The target is an N-acetylmuramoyl-L-alanine amidase from the bacterial candidate phyla, or possibly one domain of it: MGVSQPGTLTVVIDAGHGGDDTGGIGVDNVTEKAIVLQIAHLIALESVNSPKIKILLTRSADQYLAPGERLARARGAQAFLSLHLNFSYDPRMRGITAVVPDKADPHTHALADALRARLISATKSPDLGTQTAPLWLRRLPIPAVQLNVGFITNPQEARQLAQLAYQKRIAQAIVAALEEFF

The starting design is a 65-residue minibinder: SLDEFAEIAYKRFLEMAKIRGQEKHISPKLTLESYKKFALKKFKSPEELDIFPGIGEVDDVNDYL

Modelled complex:
Amino acid sequence: MGVSQPGTLTVVIDAGHGGDDTGGIGVDNVTEKAIVLQIAHLIALESVNSPKIKILLTRSADQYLAPGERLARARGAQAFLSLHLNFSYDPRMRGITAVVPDKADPHTHALADALRARLISATKSPDLGTQTAPLWLRRLPIPAVQLNVGFITNPQEARQLAQLAYQKRIAQAIVAALEEFF
Amino acid sequence: SLDEFAEIAYKRFLEMAKIRGQEKHISPKLTLESYKKFALKKFKSPEELDIFPGIGEVDDVNDYL
């Protein structure tokens, strides 16, 4: 018996910063804004063959969006992931962190943990855990997670993050986590 | 002390915003006292300032204010 396909799950991917907001700047003038946009595009590309996940981006170009506009572009989505990099005054710091809003429910925490687990497996980076913070994305009525997928201030990690192959591993891990979690 | 922590965190936040070219996006409502409330929710220990200085925080701080 043929049944209706269940609806796809729409996930919004938010590449942080953009435009006059470069985010962090690393060796060889790589910028956080460019790295996270490249990864966001690869997540969208990786999801093309997914029967479960539809990806929309808050920005697909080098442009600044204020938080209110990022929130508006998440209307109708079932989950929201904001992509960032970490900054440290210690250039030896490296690894991956997830950040969830204060008072995030257990479902949001589980999503963050699932994303971290897949990212750690794919990158072999140190796992810096899930933190809570008063994030602007707390205003979303859906699971919302910020992912810090490495340190722009670590020269080796910044160079890795600029490499297409490494970015693809990150994108594949994120889509796999979403397919598995939902 | 909490006051010393808040001053260090505030200075680091301002330095980070300057490094990132984000000074022009900082809310004019920001003060040391309003930042202190944000910092106490953001950082779980003073060591986080040195290892995980505030990241992406201009937008978060503005929204918190």
């Amino acid at each position: 018996m043929g049944v209706s396909q269940p609806g796809t799950l729409t996930v919004v991917i938010d590449a942080g910063h953009g435009g006059d907001d470069t985010g962090g700047i690393g060796v060889d003038n790589v910028t956080e804004k460019a790295i996270v946009l490249q990864i966001a595009h690869l997540i969208a590309l990786e999801s093309v063959n997914s029967p479960k996940i539809k990806i929309l981006l808050t920005r697909s170009a080098d442009q600044y969006l204020a938080p209110g506009e990022r929130l508006a572009r998440a209307r109708g989505a079932q989950a929201f992931l904001s992509l960032h990099l970490n900054f440290s005054y210690d250039p030896r710091m490296r690894g991956i962190t997830a950040v969830v809003p204060d008072k995030a429910d257990p479902h949001t925490h589980a999503l963050a943990d699932a994303l971290r687990a897949r990212l750690i497996s794919a990158t072999k980076s140190p796992d810096l855990g899930t933190q809570t913070a008063p994030l602007w994305l707390r205003r979303l009525p859906i699971p919302a997670v910020q992912l810090n997928v490495g340190f722009i201030t670590n020269p080796q990690e910044a160079r890795q993050l600029a490499q297409l192959a490494y970015q693809k591993r990150i994108a594949q891990a994120i889509v796999a986590a979403l397919e598995e979690f939902f | 002390s909490l006051d010393e922590f808040a001053e260090i965190a505030y200075k680091r936040f301002l330095e980070m915003a300057k490094i990132r070219g984000q000074e022009k996006h900082i809310s004019p409502k920001l003060t040391l006292e309003s930042y202190k409330k944000f910092a106490l929710k953001k950082f779980k220990s003073p060591e986080e300032l040195d290892i995980f200085p505030g990241i992406g925080e201009v937008d978060d701080v503005n929204d918190y204010l």

The site consists largely of target loops, including an acidic stretch at Asp20 and Asp21, an aromatic patch at Phe87 and Tyr89, and the nonpolar Pro134 and Leu135. A neighbouring target helix presents Trp136, Arg138 and Arg139. All structures and binding effects described here, however plausible, come from computation rather than measurement.

The first design makes K24D and D60Y in the starting binder. Loop residue Lys24 forms a salt bridge with the target's Asp20, while Asp60, in helix 4, rests against the target's Leu135 and hydrogen-bonds to its Trp136 backbone. In this binder, the pair is predicted to reduce binding sharply. No reliable bound arrangement emerges. One edit turns attraction into likely repulsion, and the other puts a bulky ring in place of a compact hydrogen-bond acceptor, so either could be responsible.

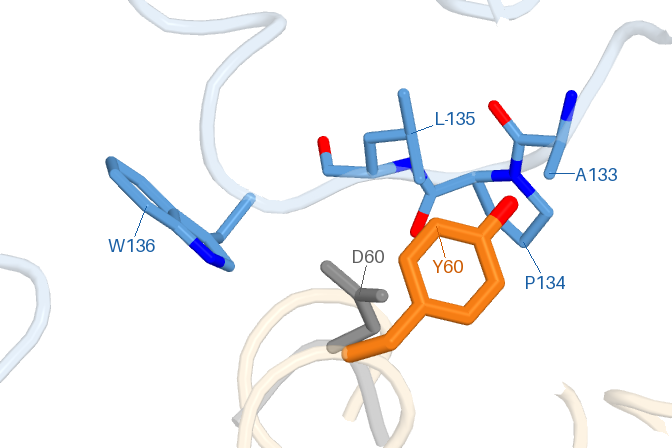
D60Y, laid onto the earlier pose, beside target residues Ala133 to Trp136, with the old side chain gray, the new one orange and the target's residues blue. Dashes in these pictures mark polar contacts in a single prediction; the description keeps to bonds found in a majority of the models.

The next design combines R20Q and D59G. Arg20, in helix 1, lies against the target's Gly23 and pairs with its Glu32; Asp59, in helix 4, touches the target's Pro67. As modelled, this is a heavy loss for binding, and the binder cannot be placed with confidence. Glutamine lacks arginine's charge and reach, and glycine may loosen the helix.

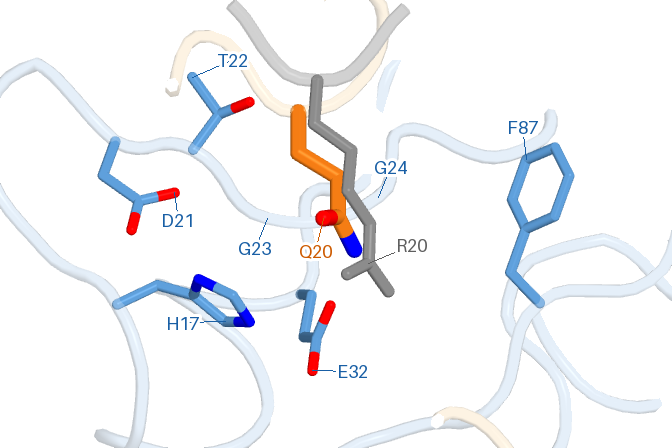
R20Q near the target's Thr22, Gly23, Glu32 and Phe87.

Now consider I51M with E57S. Ile51, in helix 3, touches the target's Met93 and makes a backbone hydrogen bond to its Ser88, whereas loop residue Glu57 has no lasting contact. If the binder undergoes these edits, its complex is expected to form more readily, so this becomes the running best. Met51 only grazes the target's Met93, and Ser57 stays free. The binder's Ile55 gains the target's Val99, although Arg12 loses its packing and Arg20 its salt bridge. The benefit may come indirectly, from how helix 3 settles.

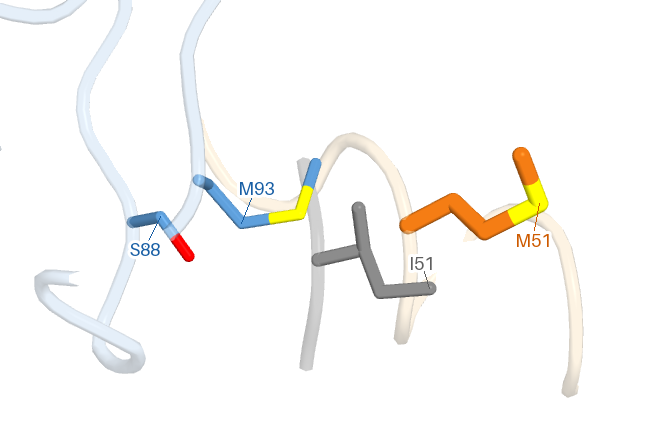
I51M beside the target's Ser88 and Met93.

K42H and V58I follow. Lys42, in helix 2, sits against the target's Ala133, and Val58, in helix 4, makes no steady contact. Carrying both, the binder is predicted to be greatly impaired relative to the running best. His42 hydrogen-bonds to the target's Asp102 and meets its Pro134, and Ile58 remains uninvolved. Elsewhere, the binder's Ile19, Arg20 and Gln22 each lose a contact, suggesting a disturbance beyond the edited positions.

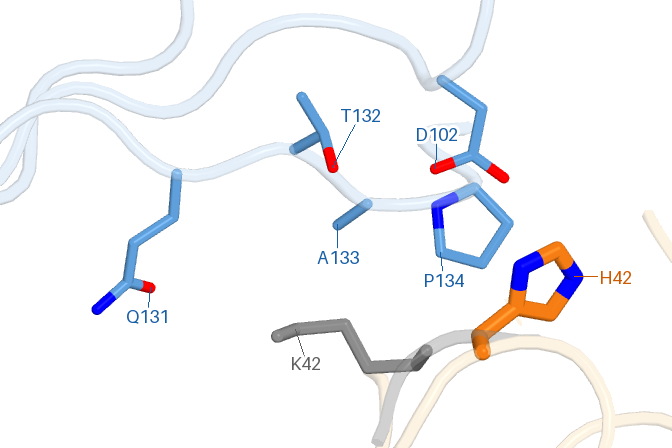
K42H among the target's Asp102, Ala133 and Pro134.

Another design pairs two loop edits, H25Y and S57D. His25 leans on the target's Tyr64, and Ser57 has no stable partner. Under this variant, the computed interaction is favoured, and it becomes the running best. Tyr25 keeps the ring contact, while Asp57 brushes the target's His17 and His84. The pose shifts: the binder's Lys42 takes over from Lys41 at the target's Asp102 and Pro134, and the binder's Phe43 also reaches that proline. This reseating may explain the gain, though neither edit can be credited alone.

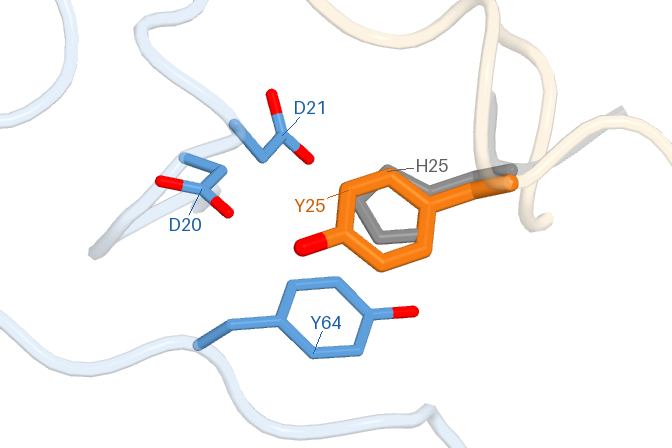
H25Y near the target's Asp20, Asp21 and Tyr64.

Y25H and M51I then restore two original residues. Tyr25 rests on the target's Tyr64, and Met51 now skims its Gln131. In this binder, the reversions are predicted to reduce binding. His25 adds a hydrogen bond to the target's Asp20, and Ile51 recovers its original contacts. However, the binder's Lys42 loses its salt bridge, and its Phe43 and Phe52 leave the target's Pro134. The grip around that proline seems worth more than the contacts regained.

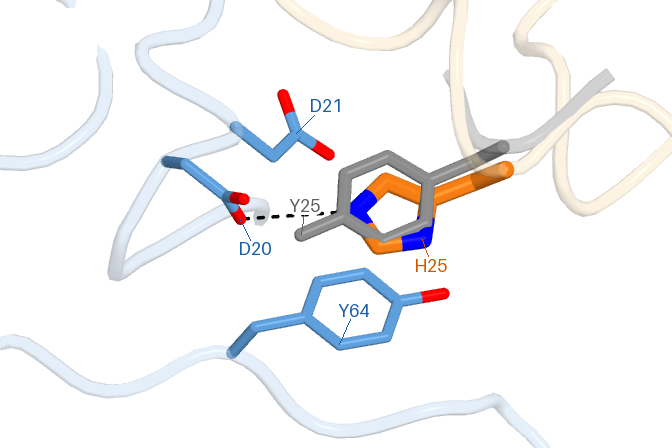
Y25H beside the target's Asp20, Asp21 and Tyr64.

The following design combines Q22L with Y25H. Loop residue Gln22 hydrogen-bonds to the target's Asp21, and Tyr25 touches the target's Tyr64. By the prediction, this is a major loss for binding. Both replacements still touch those partners, but leucine cannot donate the hydrogen bond, and the binder's Arg20 loses a backbone bond to the target's Gly23. A nonpolar side chain is probably a poor neighbour for the aspartate.

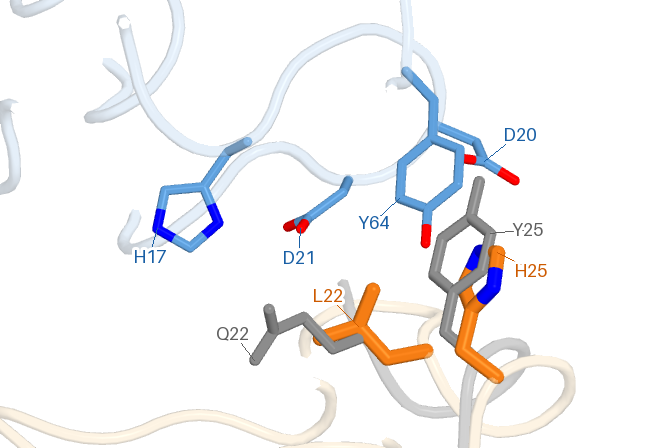
Q22L and Y25H near the target's His17, Asp20, Asp21 and Tyr64.

R12M, D63H and Y64F arrive together. Arg12, in helix 1, only grazes the target's Tyr89. In helix 4, Asp63 forms salt bridges with the target's Arg138 and Arg139, while the binder's Tyr64 hydrogen-bonds to the target's Asp102 and Arg138 and lies against its Pro134. With these edits, the complex is expected to form far less readily, and no dependable pose is found. Removing both the carboxylate and the hydroxyl probably dismantles a polar anchor.

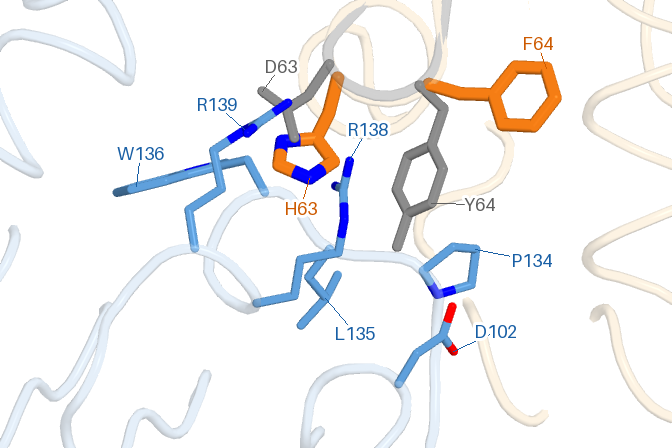
D63H and Y64F, laid onto the earlier pose, near the target's Asp102, Pro134, Arg138 and Arg139.

A related design makes D63R and Y64F, leaving Arg12 alone. The residues replaced are the same two that engage the target's Arg138. Carrying this pair, the binder is predicted to be severely impaired, again without a credible placement. The position 12 edit is therefore not needed for such a loss. Arg63 would face two positive target residues, although the missing hydroxyl could also contribute.

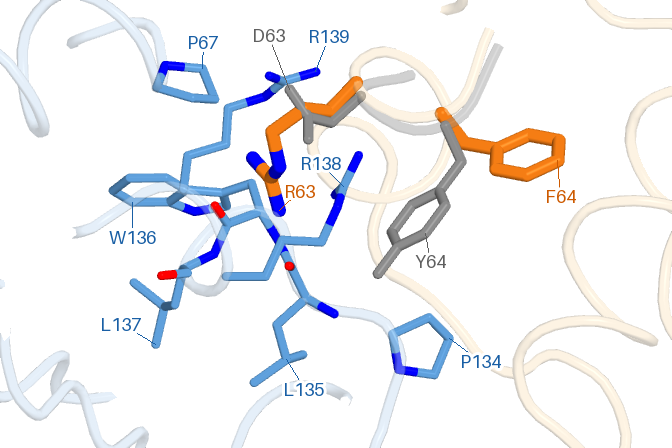
D63R and Y64F, laid onto the earlier pose, near the target's Pro134, Trp136, Arg138 and Arg139.

Next come K24R and I55V. Lys24 both touches and pairs with the target's Asp20. Ile55, in helix 3, fits against the target's Val99 and Ala133, with a backbone hydrogen bond to its Gln146. Under this variant, the modelled interaction is disfavoured. Arg24 preserves the salt bridge, but Val55 loses steady contact, and the binder's Lys42 and Phe43 each lose a contact too. Valine, one carbon shorter, may not reach the nonpolar patch.

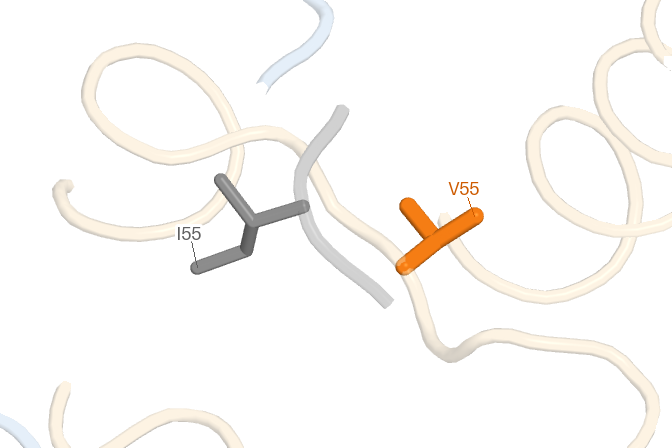
I55V, with the old binder laid onto the new pose and no target residue close enough to be drawn.

R20N is then tried with M51A. Arg20 lies along the target's Gly23 and makes backbone hydrogen bonds with that residue and the target's Thr22; Met51 lightly touches the target's Gln131. In this binder, the edits are computed to reduce binding greatly. Asn20 loses the bond to the glycine, and Ala51 has no steady partner. The pose shifts, taking the binder's Phe43 and Phe52 off the target's Pro134. Shortening either long side chain could remove support for the earlier arrangement.

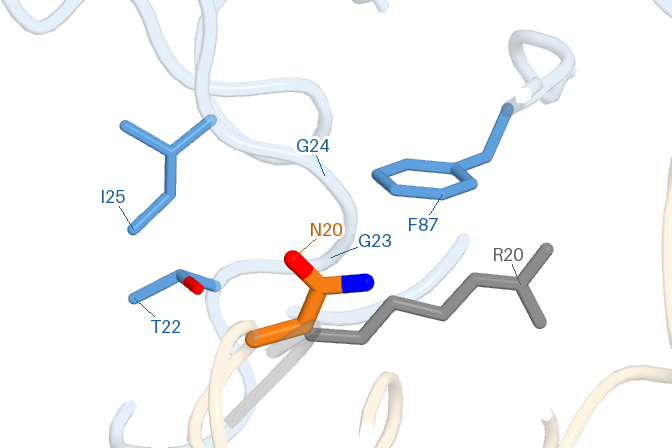
R20N near the target's Thr22, Gly23 and Phe87.

The next design carries E15D and Y64L. Glu15, in helix 1, hydrogen-bonds to the target's Tyr89, and the binder's Tyr64 links the target's Asp102 and Arg138. The prediction makes this a large loss for binding. Asp15 scarcely reaches its partner. Leu64 still touches the target's Pro134 but makes neither hydrogen bond, and the binder's Phe43, Phe52 and Ile55 lose packing. Nonpolar contact alone appears insufficient at position 64, though that edit is not isolated.

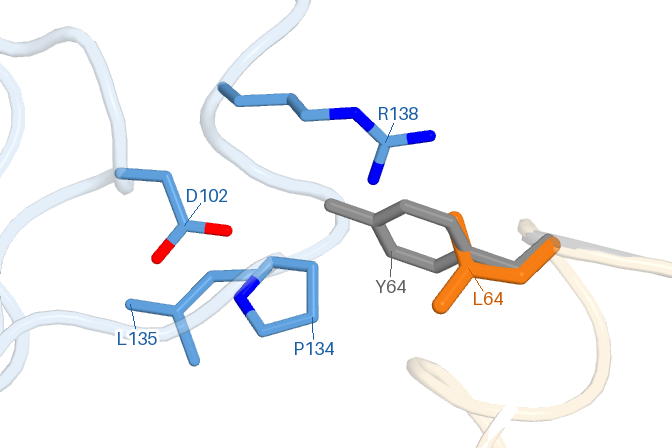
Y64L among the target's Asp102, Pro134, Leu135 and Arg138.

Q22R and Y25H revisit the loop where Gln22 bonds to the target's Asp21 and Tyr25 meets the target's Tyr64. If the binder undergoes both, the complex is expected to form much less readily. Arg22 does make a salt bridge with the aspartate, but the pose shifts, His25 loses contact, and the binder's Arg20 gives up its backbone bonds. Glutamine's fit may matter more here than a complementary charge.

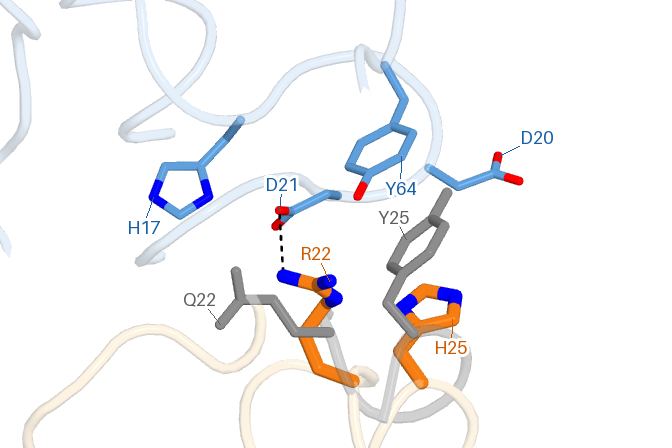
Q22R and Y25H near the target's His17, Asp20, Asp21 and Tyr64.

Another design joins R20Q to D59N. Arg20 runs along the target's Thr22 and Gly23. Asp59 hydrogen-bonds to the target's Tyr64 and touches its Pro67, but sits near its like-charged Asp21. Carrying these edits, the binder is predicted to be badly impaired, and its position becomes uncertain. Any relief of repulsion seems insufficient. Both R20Q designs fare this way, but both also replace Asp59, so the cause remains unresolved.

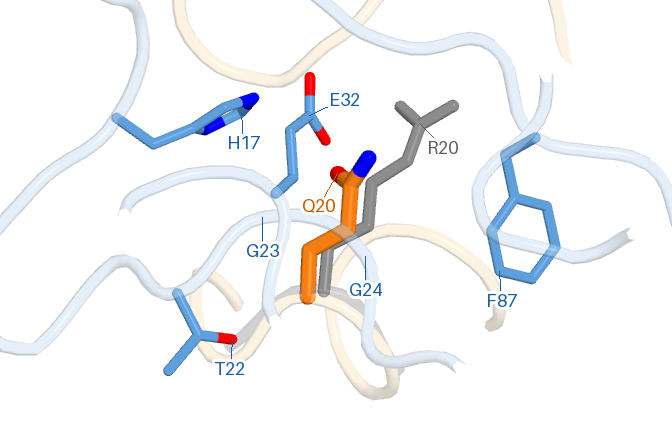
R20Q, laid onto the earlier pose, near the target's Thr22, Gly23, Glu32 and Phe87.

M16I, I19E and Y25H are made together. In helix 1, Met16 touches the target's Phe87 and Tyr89, and Ile19 touches that same phenylalanine; Tyr25 rests on the target's Tyr64. Under this variant, interaction is predicted to be favoured, giving a new running best. Ile16 keeps the phenylalanine contact, and Glu19 brushes the target's Thr22 and Ile25. His25 and Gln22 gain hydrogen bonds to the target's Asp20 and His17, respectively. These may outweigh bonds lost by the binder's Glu15 and Arg20. Since Y25H also appears in poorer designs, it cannot simply take the credit.

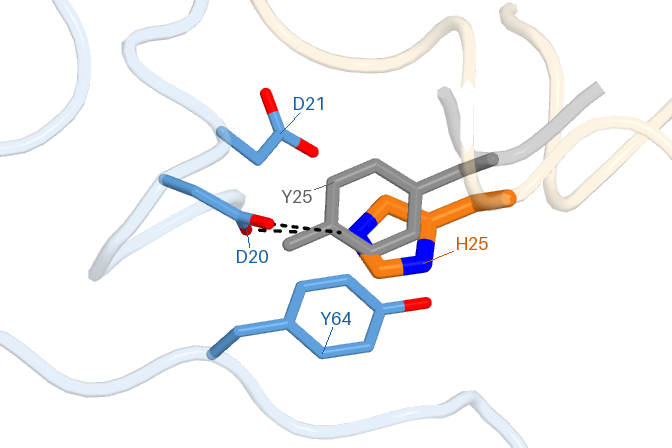
Y25H with the target's Asp20, Asp21 and Tyr64.

R12K and R20E follow, both in helix 1. Arg12 has only slight contact with the target's Tyr89, whereas Arg20 bonds to its Thr22 and lies on its Gly23. In this binder, the pair is expected to reduce binding drastically, and no trustworthy pose remains. Charge reversal near the target's Asp21 and Glu32 is a likelier cause than the conservative lysine edit.

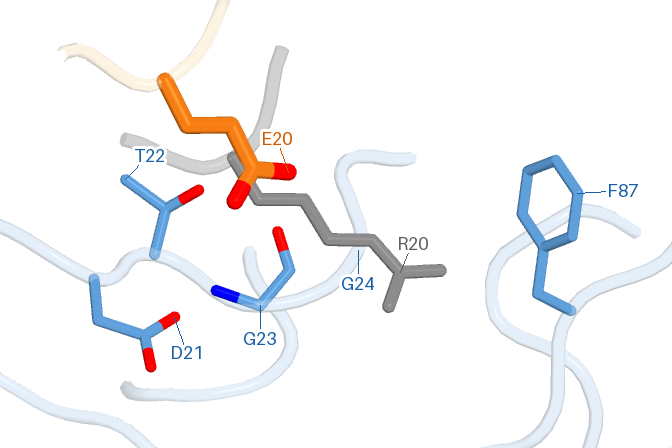
R20E, laid onto the earlier pose, near the target's Asp21, Thr22, Gly23 and Phe87.

The next design makes F38M, K42W and G54T. In helix 2, Phe38 and Lys42 both touch the target's Pro134, and Lys42 pairs with its Asp102. Gly54, in helix 3, skims the target's Leu85, Asn86, Phe87 and Asn148. As computed, this is a substantial loss for binding. Trp42 keeps the proline contact without the salt bridge, Met38 and Thr54 have no steady partners, and the binder's Phe43 and Phe52 leave the proline. The aromatic cluster comes apart, and threonine may also be too large for glycine's place.

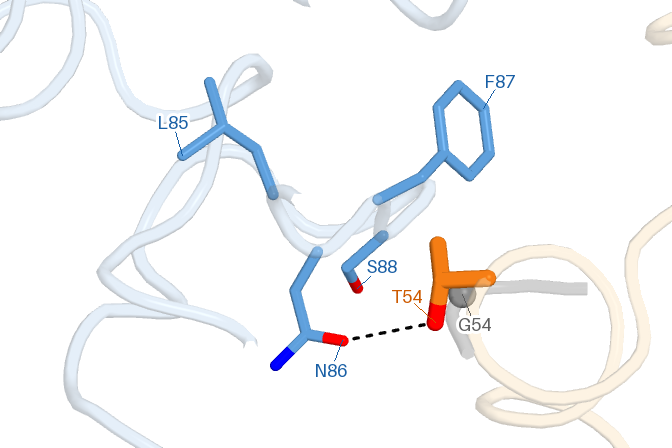
G54T beside the target's Leu85, Asn86, Phe87 and Ser88.

H25Y is now combined with K42H. His25 contacts the target's Asp20 and Tyr64, and Lys42 its Asp102 and Pro134. With these edits, the complex is predicted to form about as readily, and the running best stands. Tyr25 keeps only the ring contact, while His42 retains the proline and trades the salt bridge for a hydrogen bond. Both positions seem to have some latitude. The earlier K42H loss may therefore reflect V58I or the different background.

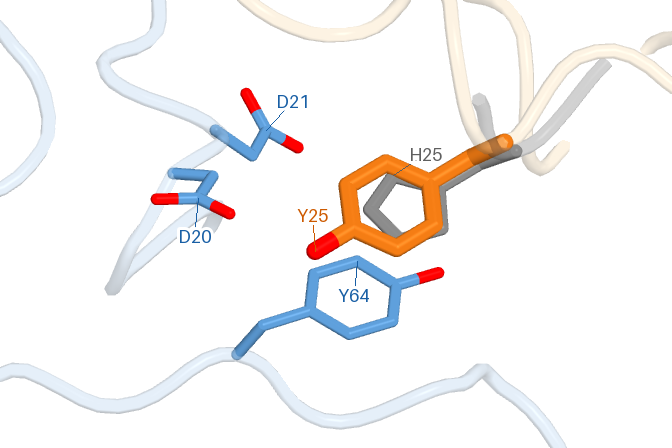
H25Y next to the target's Asp20, Asp21 and Tyr64.

The best design overall carries M16I, I19E, I51M and E57D, with histidine restored at position 25. It is predicted to bind far better than the start, through a confidently modelled interface: SLDEFAEIAYKRFLEIAKERGQEKHISPKLTLESYKKFALKKFKSPEELDMFPGIGDVDDVNDYL

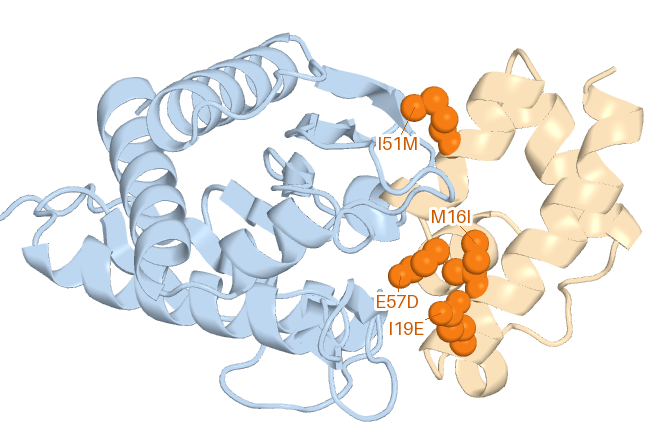
The whole final complex, with the target pale blue, the binder pale orange and side chains that differ from the start shown as orange spheres.

The predictions favour a binder that matches both charged regions of this target. Facing the target's Arg138 and Arg139, they favour acidic Asp63 and the hydroxyl-bearing ring of the binder's Tyr64, supported by Asp60 and Asp59. Along the target's Asp20 to Gly23, they favour long, basic Arg20, neutral hydrogen-bonding Gln22 and positive Lys24, with histidine or tyrosine at binder position 25.

Between these regions, the preferred designs gather Phe38, Phe43 and Phe52 around the target's Pro134, offer its Asp102 a lysine or histidine from position 42, and place Ile55 against its Val99 and Ile16 against its Phe87. They also retain Met51 and the small Gly54. Although the edits were tested only in combination, the predictions argue against reversing charges at the polar anchors, removing the hydroxyl at binder position 64, shortening residues 20 or 55, and accepting a new local contact that disrupts the packing around the target's proline.